# Editing an antibody against a streptococcal XRE family regulator

The target is an XRE family transcriptional regulator from Streptococcus: MTKTAPNRIKALRKEAGLTQQALADHLGLNRQAISSWERGVNSLRVDHAEKVGQFFRVSAGYVLGLTMDKTDHGLRKR

The starting antibody Fv has a heavy chain (HC) and a light chain (LC), each numbered sequentially: VH: QVQLVQSGAEVKKPGASVKVSCKASGYTFTSYYMQWVRQAPGQGLEWMGEINPSSGYTEYTENFKDRVTMTRDTSTSTVYMELSSLRSEDTAVYYCARLIPIVGDKDDEEVWGQGTLVTVSS VL: DIQMTQSPSSLSASVGDRVTITCGASENVYKILNWYQQKPGKAPKLLIYGASNLADGVPSRFSGSGSGTDFTLTISSLQPEDFATYYCQNDLPPSVTFGQGTKVEIK

All structures and binding outcomes here are computed predictions, and none has been measured.

## 1. HC position 101

The first edit is P to L at position 101, where the HC proline rests against target V58 and K70. Predicted affinity falls, so the starting design remains the template. Leucine meets target R57 instead and the pose shifts: HC L99 leaves target R57, and HC I102 loses its backbone hydrogen bond to target F56. Proline's rigid ring may hold this loop in shape.

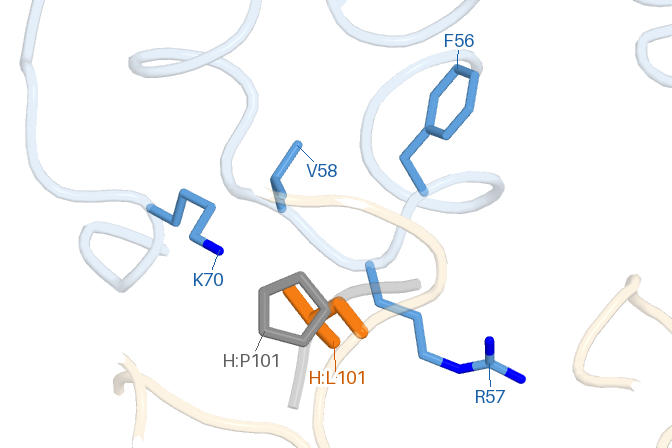
HC P to L at position 101 is shown with the old side chain gray, the new one orange, and target F56, R57, V58 and K70 blue. Each close-up shows one of several predicted models, with close polar atoms joined by dashes; the text goes by what most predictions agree on, which may be fewer bonds.

## 2. HC position 101

The edit P to M at position 101 replaces the same proline beside target V58 and K70. This mutant is expected to be a weaker binder. Methionine keeps both contacts and adds target R57, yet the pose shifts and the backbone bond to target F56 is lost again. Loop geometry seems to matter more than side-chain reach.

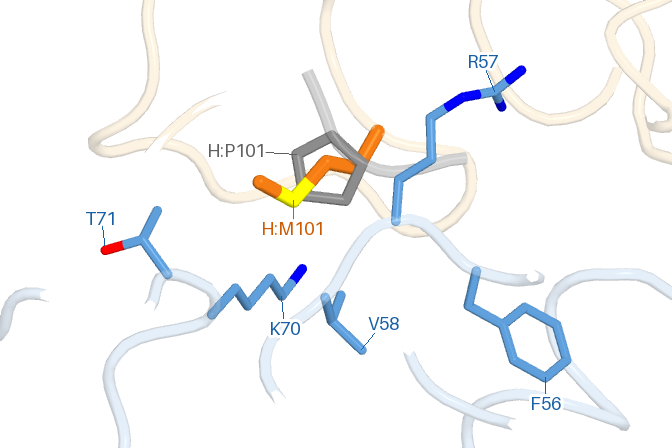
HC P to M at position 101 appears with target F56, R57, V58, K70 and T71.

## 3. HC position 103

HC V103 touches target E15, A16 and F56. Changing V to E at position 103 is predicted to impair binding. Glutamate forms a salt bridge with target K70 and touches target L12 and E15, but leaves A16 and F56. The charge pair probably cannot repay the lost nonpolar packing.

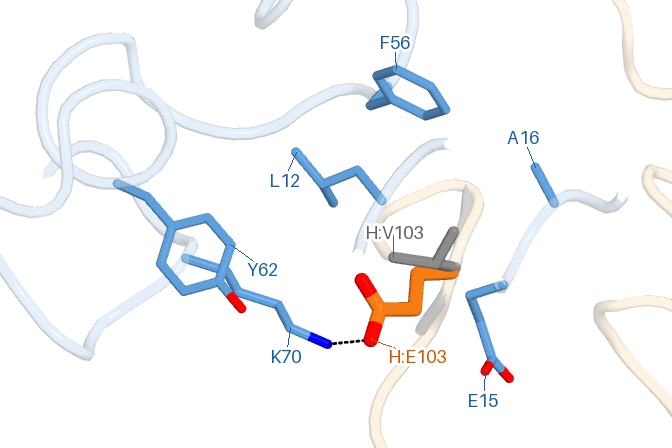
HC V to E at position 103 appears with target L12, E15, A16, F56 and K70.

## 4. LC position 30

LC Y30 lies against target G17, L18, A22 and H26, and hydrogen-bonds to that histidine. With Y to F at position 30, predicted affinity is about the same, and the template keeps tyrosine. Phenylalanine retains all these partners except target H26, suggesting that the hydroxyl is dispensable.

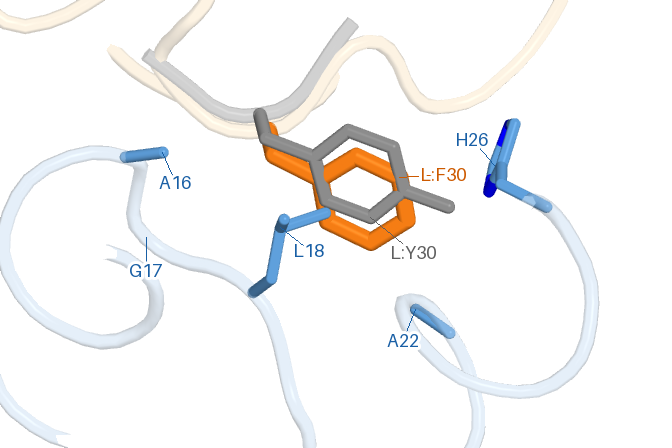
LC Y to F at position 30 appears with target G17, L18, A22 and H26.

## 5. LC position 32

The edit I to Y at position 32 changes an LC residue nestled against target A16 and F55. It is computed to be strongly unfavorable. No reliable binding pose emerges, so there are no new contacts to interpret; tyrosine may simply be too large here.

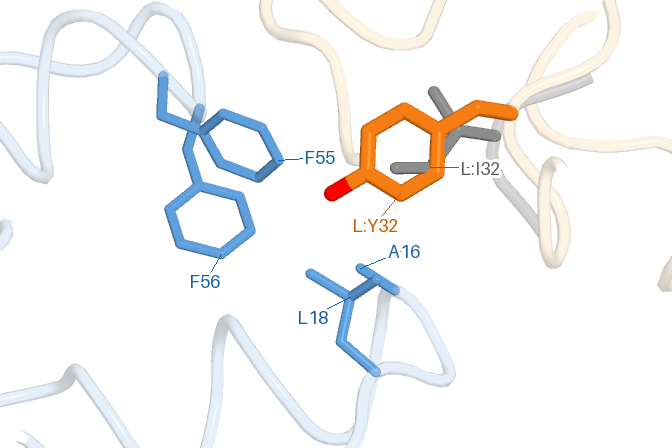
LC I to Y at position 32 appears with target A16, L18, F55 and F56.

## 6. HC position 31

HC S31 contacts target H73. Swapping S to N at position 31 leaves predicted binding essentially unchanged, and the template stands. Asparagine touches target T71 instead, apparently an even trade.

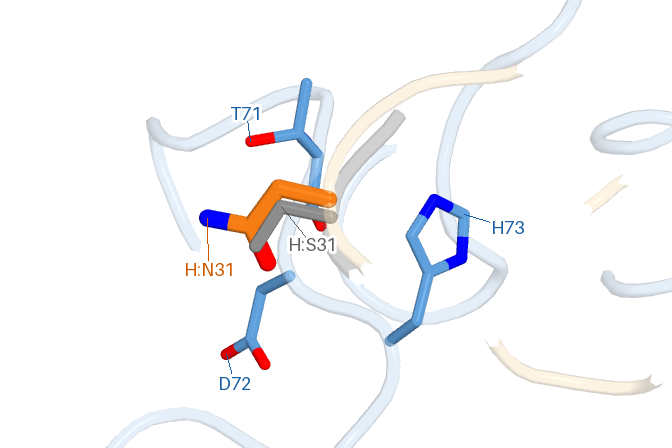
HC S to N at position 31 appears with target T71, D72 and H73.

## 7. HC position 33

Next comes Y to E at position 33, where the HC tyrosine leans on target R57. The edit is computed to be neutral and is not kept. Glutamate still touches the arginine but forms no salt bridge. HC E50 and LC D91 already pair with that charge, so another acid may have little to add.

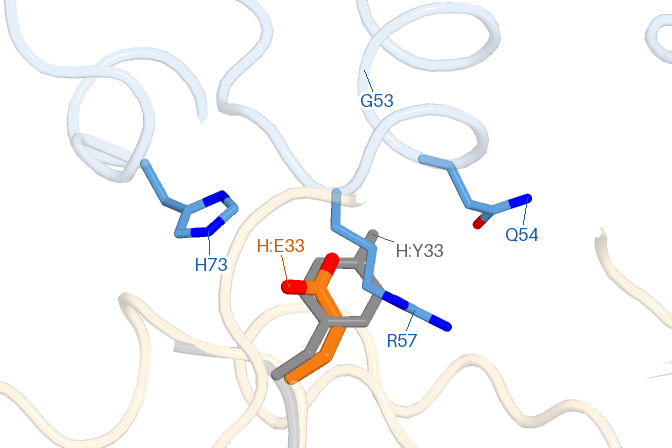
HC Y to E at position 33 appears with target G53, Q54, R57 and H73.

## 8. HC position 108

HC D108 only grazes target T71. After D to E at position 108, predicted affinity hardly moves, and aspartate stays. Glutamate finds no consistent partner, probably because this position lies at the margin of the interface.

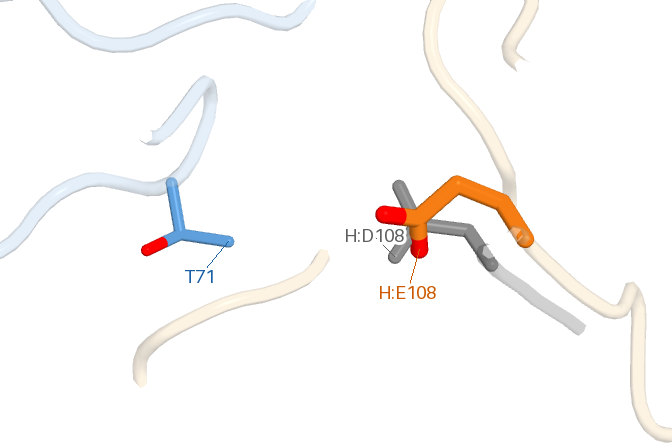
HC D to E at position 108 appears with target T71.

## 9. LC position 30

The edit Y to N at position 30 replaces the ring covering target G17, L18, A22 and H26. Predicted affinity falls sharply. Asparagine reaches only target L18, and neighboring LC K31 loses its packing against target A16. A small polar side chain seems unable to cover this patch.

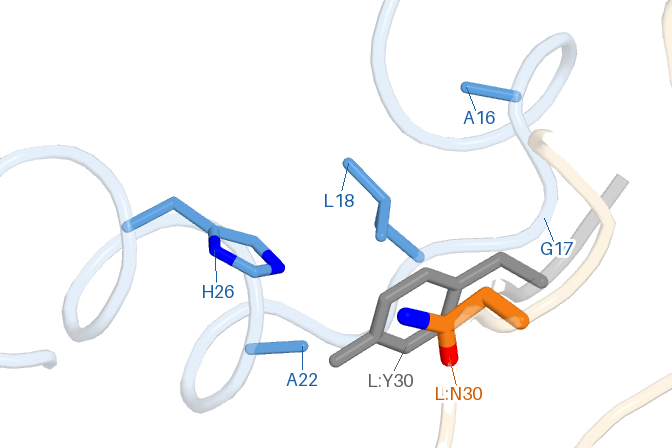
LC Y to N at position 30 appears with target A16, G17, L18, A22 and H26.

## 10. LC position 30

Changing Y to V at position 30 puts a branched, nonpolar residue over the same patch. This mutant is expected to be a much weaker binder. It cannot be placed confidently on the target, which suggests that hydrophobicity without the ring's breadth is insufficient.

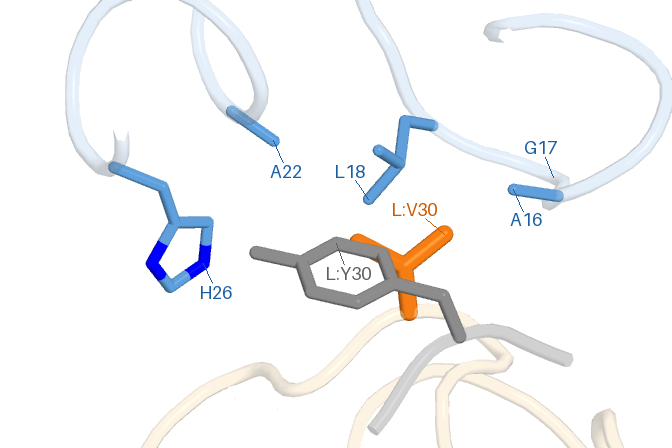
LC Y to V at position 30 appears with target G17, L18, A22 and H26.

## 11. LC position 30

With Y to K at position 30, a long, positively charged side chain takes the ring's place on that patch. The edit is predicted to impair binding severely. The pose is again uncertain; a flexible chain is presumably a poor substitute for a flat aromatic face.

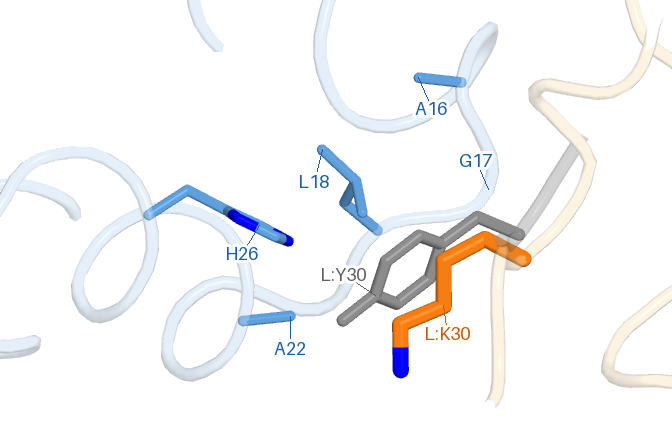
LC Y to K at position 30 appears with target G17, L18, A22 and H26.

## 12. HC position 54

HC S54 makes only glancing contact with target D72. The edit S to Y at position 54 is computed to be favorable, and this mutant becomes the template. Tyrosine lies against target H73, while HC S31 gains contact with target T71. The larger side chain likely bridges a gap that serine leaves open.

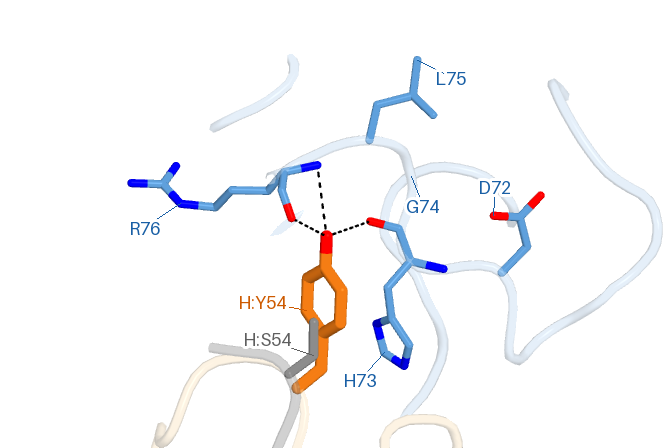
HC S to Y at position 54 appears with target D72, H73, G74, L75 and R76.

## 13. LC position 30

On the new template, Y to D at position 30 replaces the tyrosine spanning target G17, L18, A22 and H26. Predicted affinity falls steeply. Aspartate touches only target L18, LC K31 loses its backbone hydrogen bond to target A16, and LC I32 also leaves that alanine. The ring probably helps seat the whole loop.

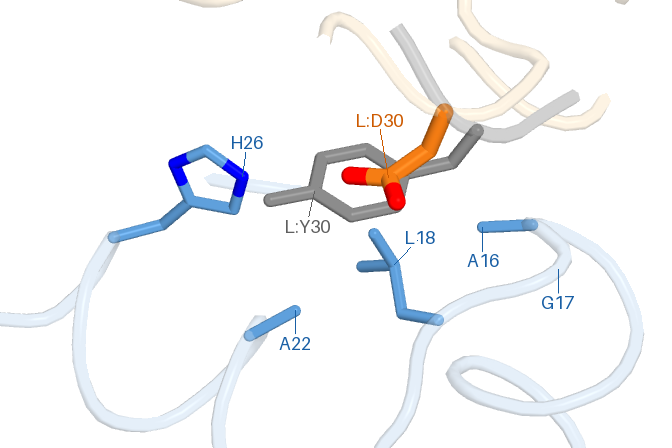
LC Y to D at position 30 appears with target A16, G17, L18, A22 and H26.

## 14. HC position 33

The edit Y to H at position 33 changes the HC ring beside target R57. It is predicted to improve binding and joins the template. Histidine touches both target Q54 and R57. HC N52 now hydrogen-bonds to target Q54, and HC S31 to the backbone of target T71, although LC Y30 loses contact with target H26. A compact ring may allow a closer fit than either tyrosine or glutamate provides.

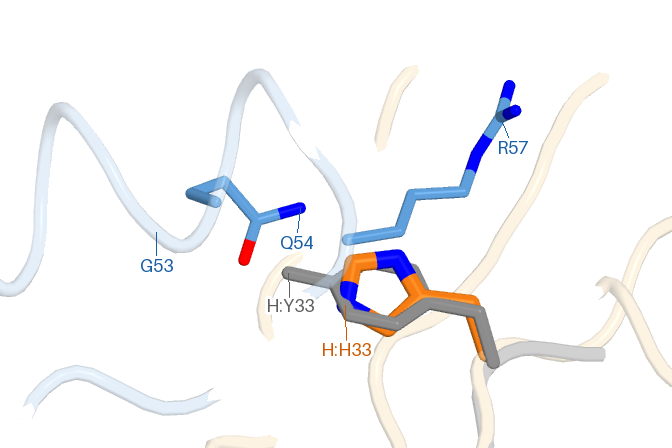
HC Y to H at position 33 appears with target G53, Q54 and R57.

## 15. HC position 31

HC S31 now touches target T71 and hydrogen-bonds to its backbone. The mutant with S to Y at position 31 is expected to bind about as well as the template, which keeps serine. Tyrosine spreads across target T71, D72 and H73 but gives up the hydrogen bond, and the effects may cancel.

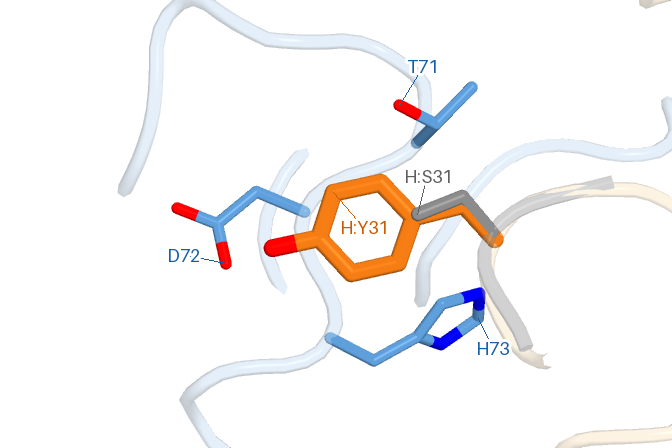
HC S to Y at position 31 appears with target T71, D72 and H73.

## 16. HC position 57

Changing Y to F at position 57 removes the hydroxyl from an HC ring resting on target Q54. Predicted affinity holds steady, and the template is unchanged. Phenylalanine keeps the contact, so the ring appears sufficient for it.

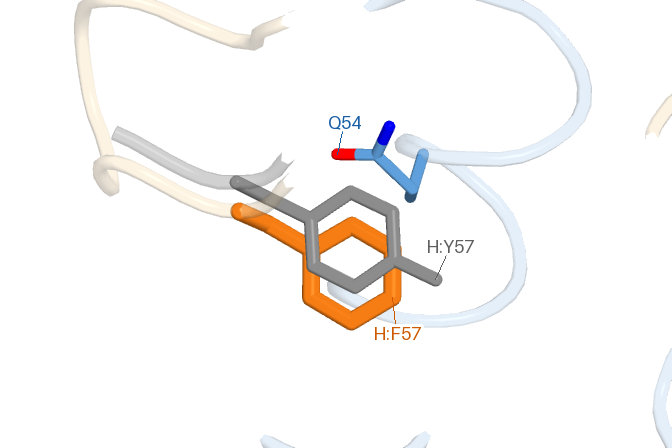
HC Y to F at position 57 appears with target Q54.

## 17. HC position 105

HC D105 just brushes target K70. With D to N at position 105, predicted affinity rises, and the edit enters the template. Asparagine settles against that lysine. The contacts do not fully explain why removing an acid near a positive charge helps, but the aspartate makes no salt bridge, and a neutral amide may cost less to withdraw from water.

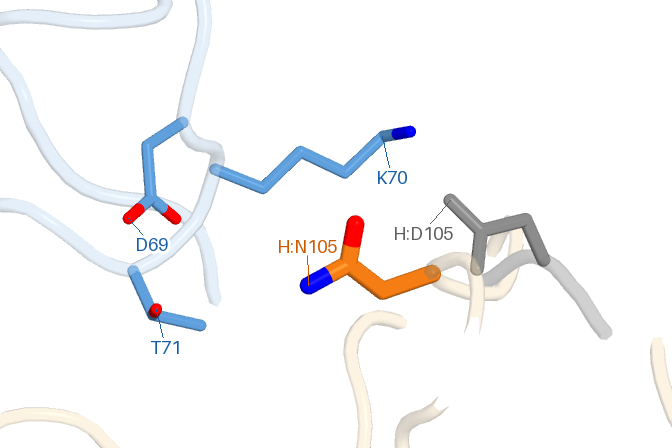
HC D to N at position 105 appears with target D69, K70 and T71.

## 18. HC position 102

HC I102 touches target F56, and their backbones share a hydrogen bond. The edit I to V at position 102 is computed to make little difference, so isoleucine stays. Valine preserves both interactions and also touches target R57. The backbone bond probably matters more than the missing methyl group.

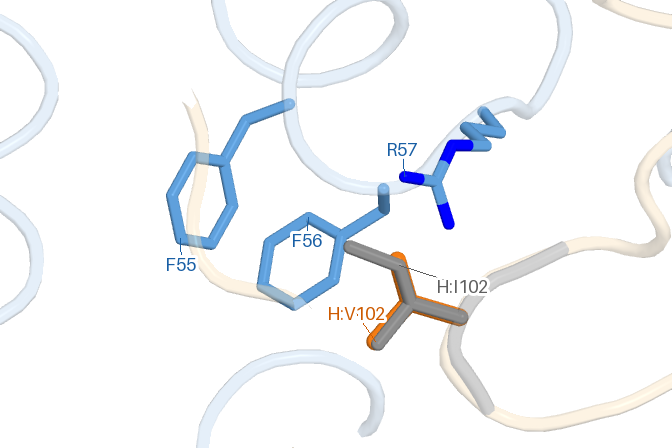
HC I to V at position 102 appears with target F55, F56 and R57.

## The final design and what the target favors

The best design is mutant 17, which carries three HC edits: S to Y at position 54, Y to H at position 33, and D to N at position 105. It is expected to be a much stronger binder than the starting design, and its interface is predicted with confidence.

Its sequence is: VH: QVQLVQSGAEVKKPGASVKVSCKASGYTFTSYHMQWVRQAPGQGLEWMGEINPYSGYTEYTENFKDRVTMTRDTSTSTVYMELSSLRSEDTAVYYCARLIPIVGNKDDEEVWGQGTLVTVSS VL: DIQMTQSPSSLSASVGDRVTITCGASENVYKILNWYQQKPGKAPKLLIYGASNLADGVPSRFSGSGSGTDFTLTISSLQPEDFATYYCQNDLPPSVTFGQGTKVEIK

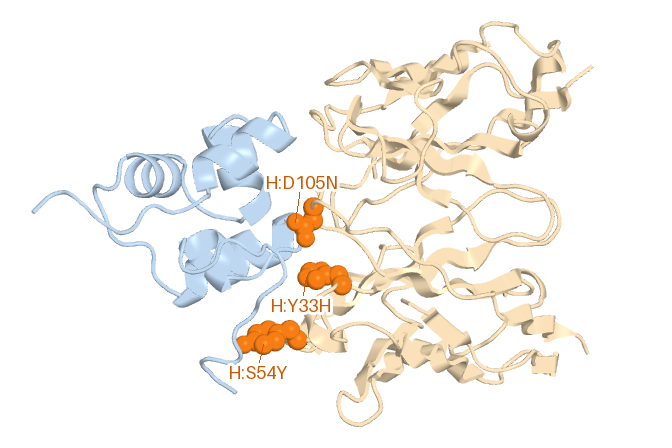
The final complex shows the target in pale blue and the binder in pale orange, with side chains that differ from the start as orange spheres.

On the LC, the predictions favor an aromatic ring at position 30, either tyrosine or phenylalanine, over target G17, L18 and A22. They also favor isoleucine over bulkier tyrosine at position 32. On the HC, they favor proline at 101 and a small nonpolar residue at 103, flanking the backbone bond from position 102 to target F56. Target R57 remains paired with HC E50 and LC D91, though no mutant tests those acids.

The predicted gains come from a compact histidine at HC 33 beside target Q54 and R57, a tyrosine at HC 54 reaching target H73, and a neutral amide at HC 105 against target K70. HC positions 31, 57, 102 and 108 tolerate the edits tried. The predictions argue against removing the ring at LC 30, crowding LC 32, replacing the HC proline with a flexible side chain, or trading nonpolar packing at HC 103 for a salt bridge.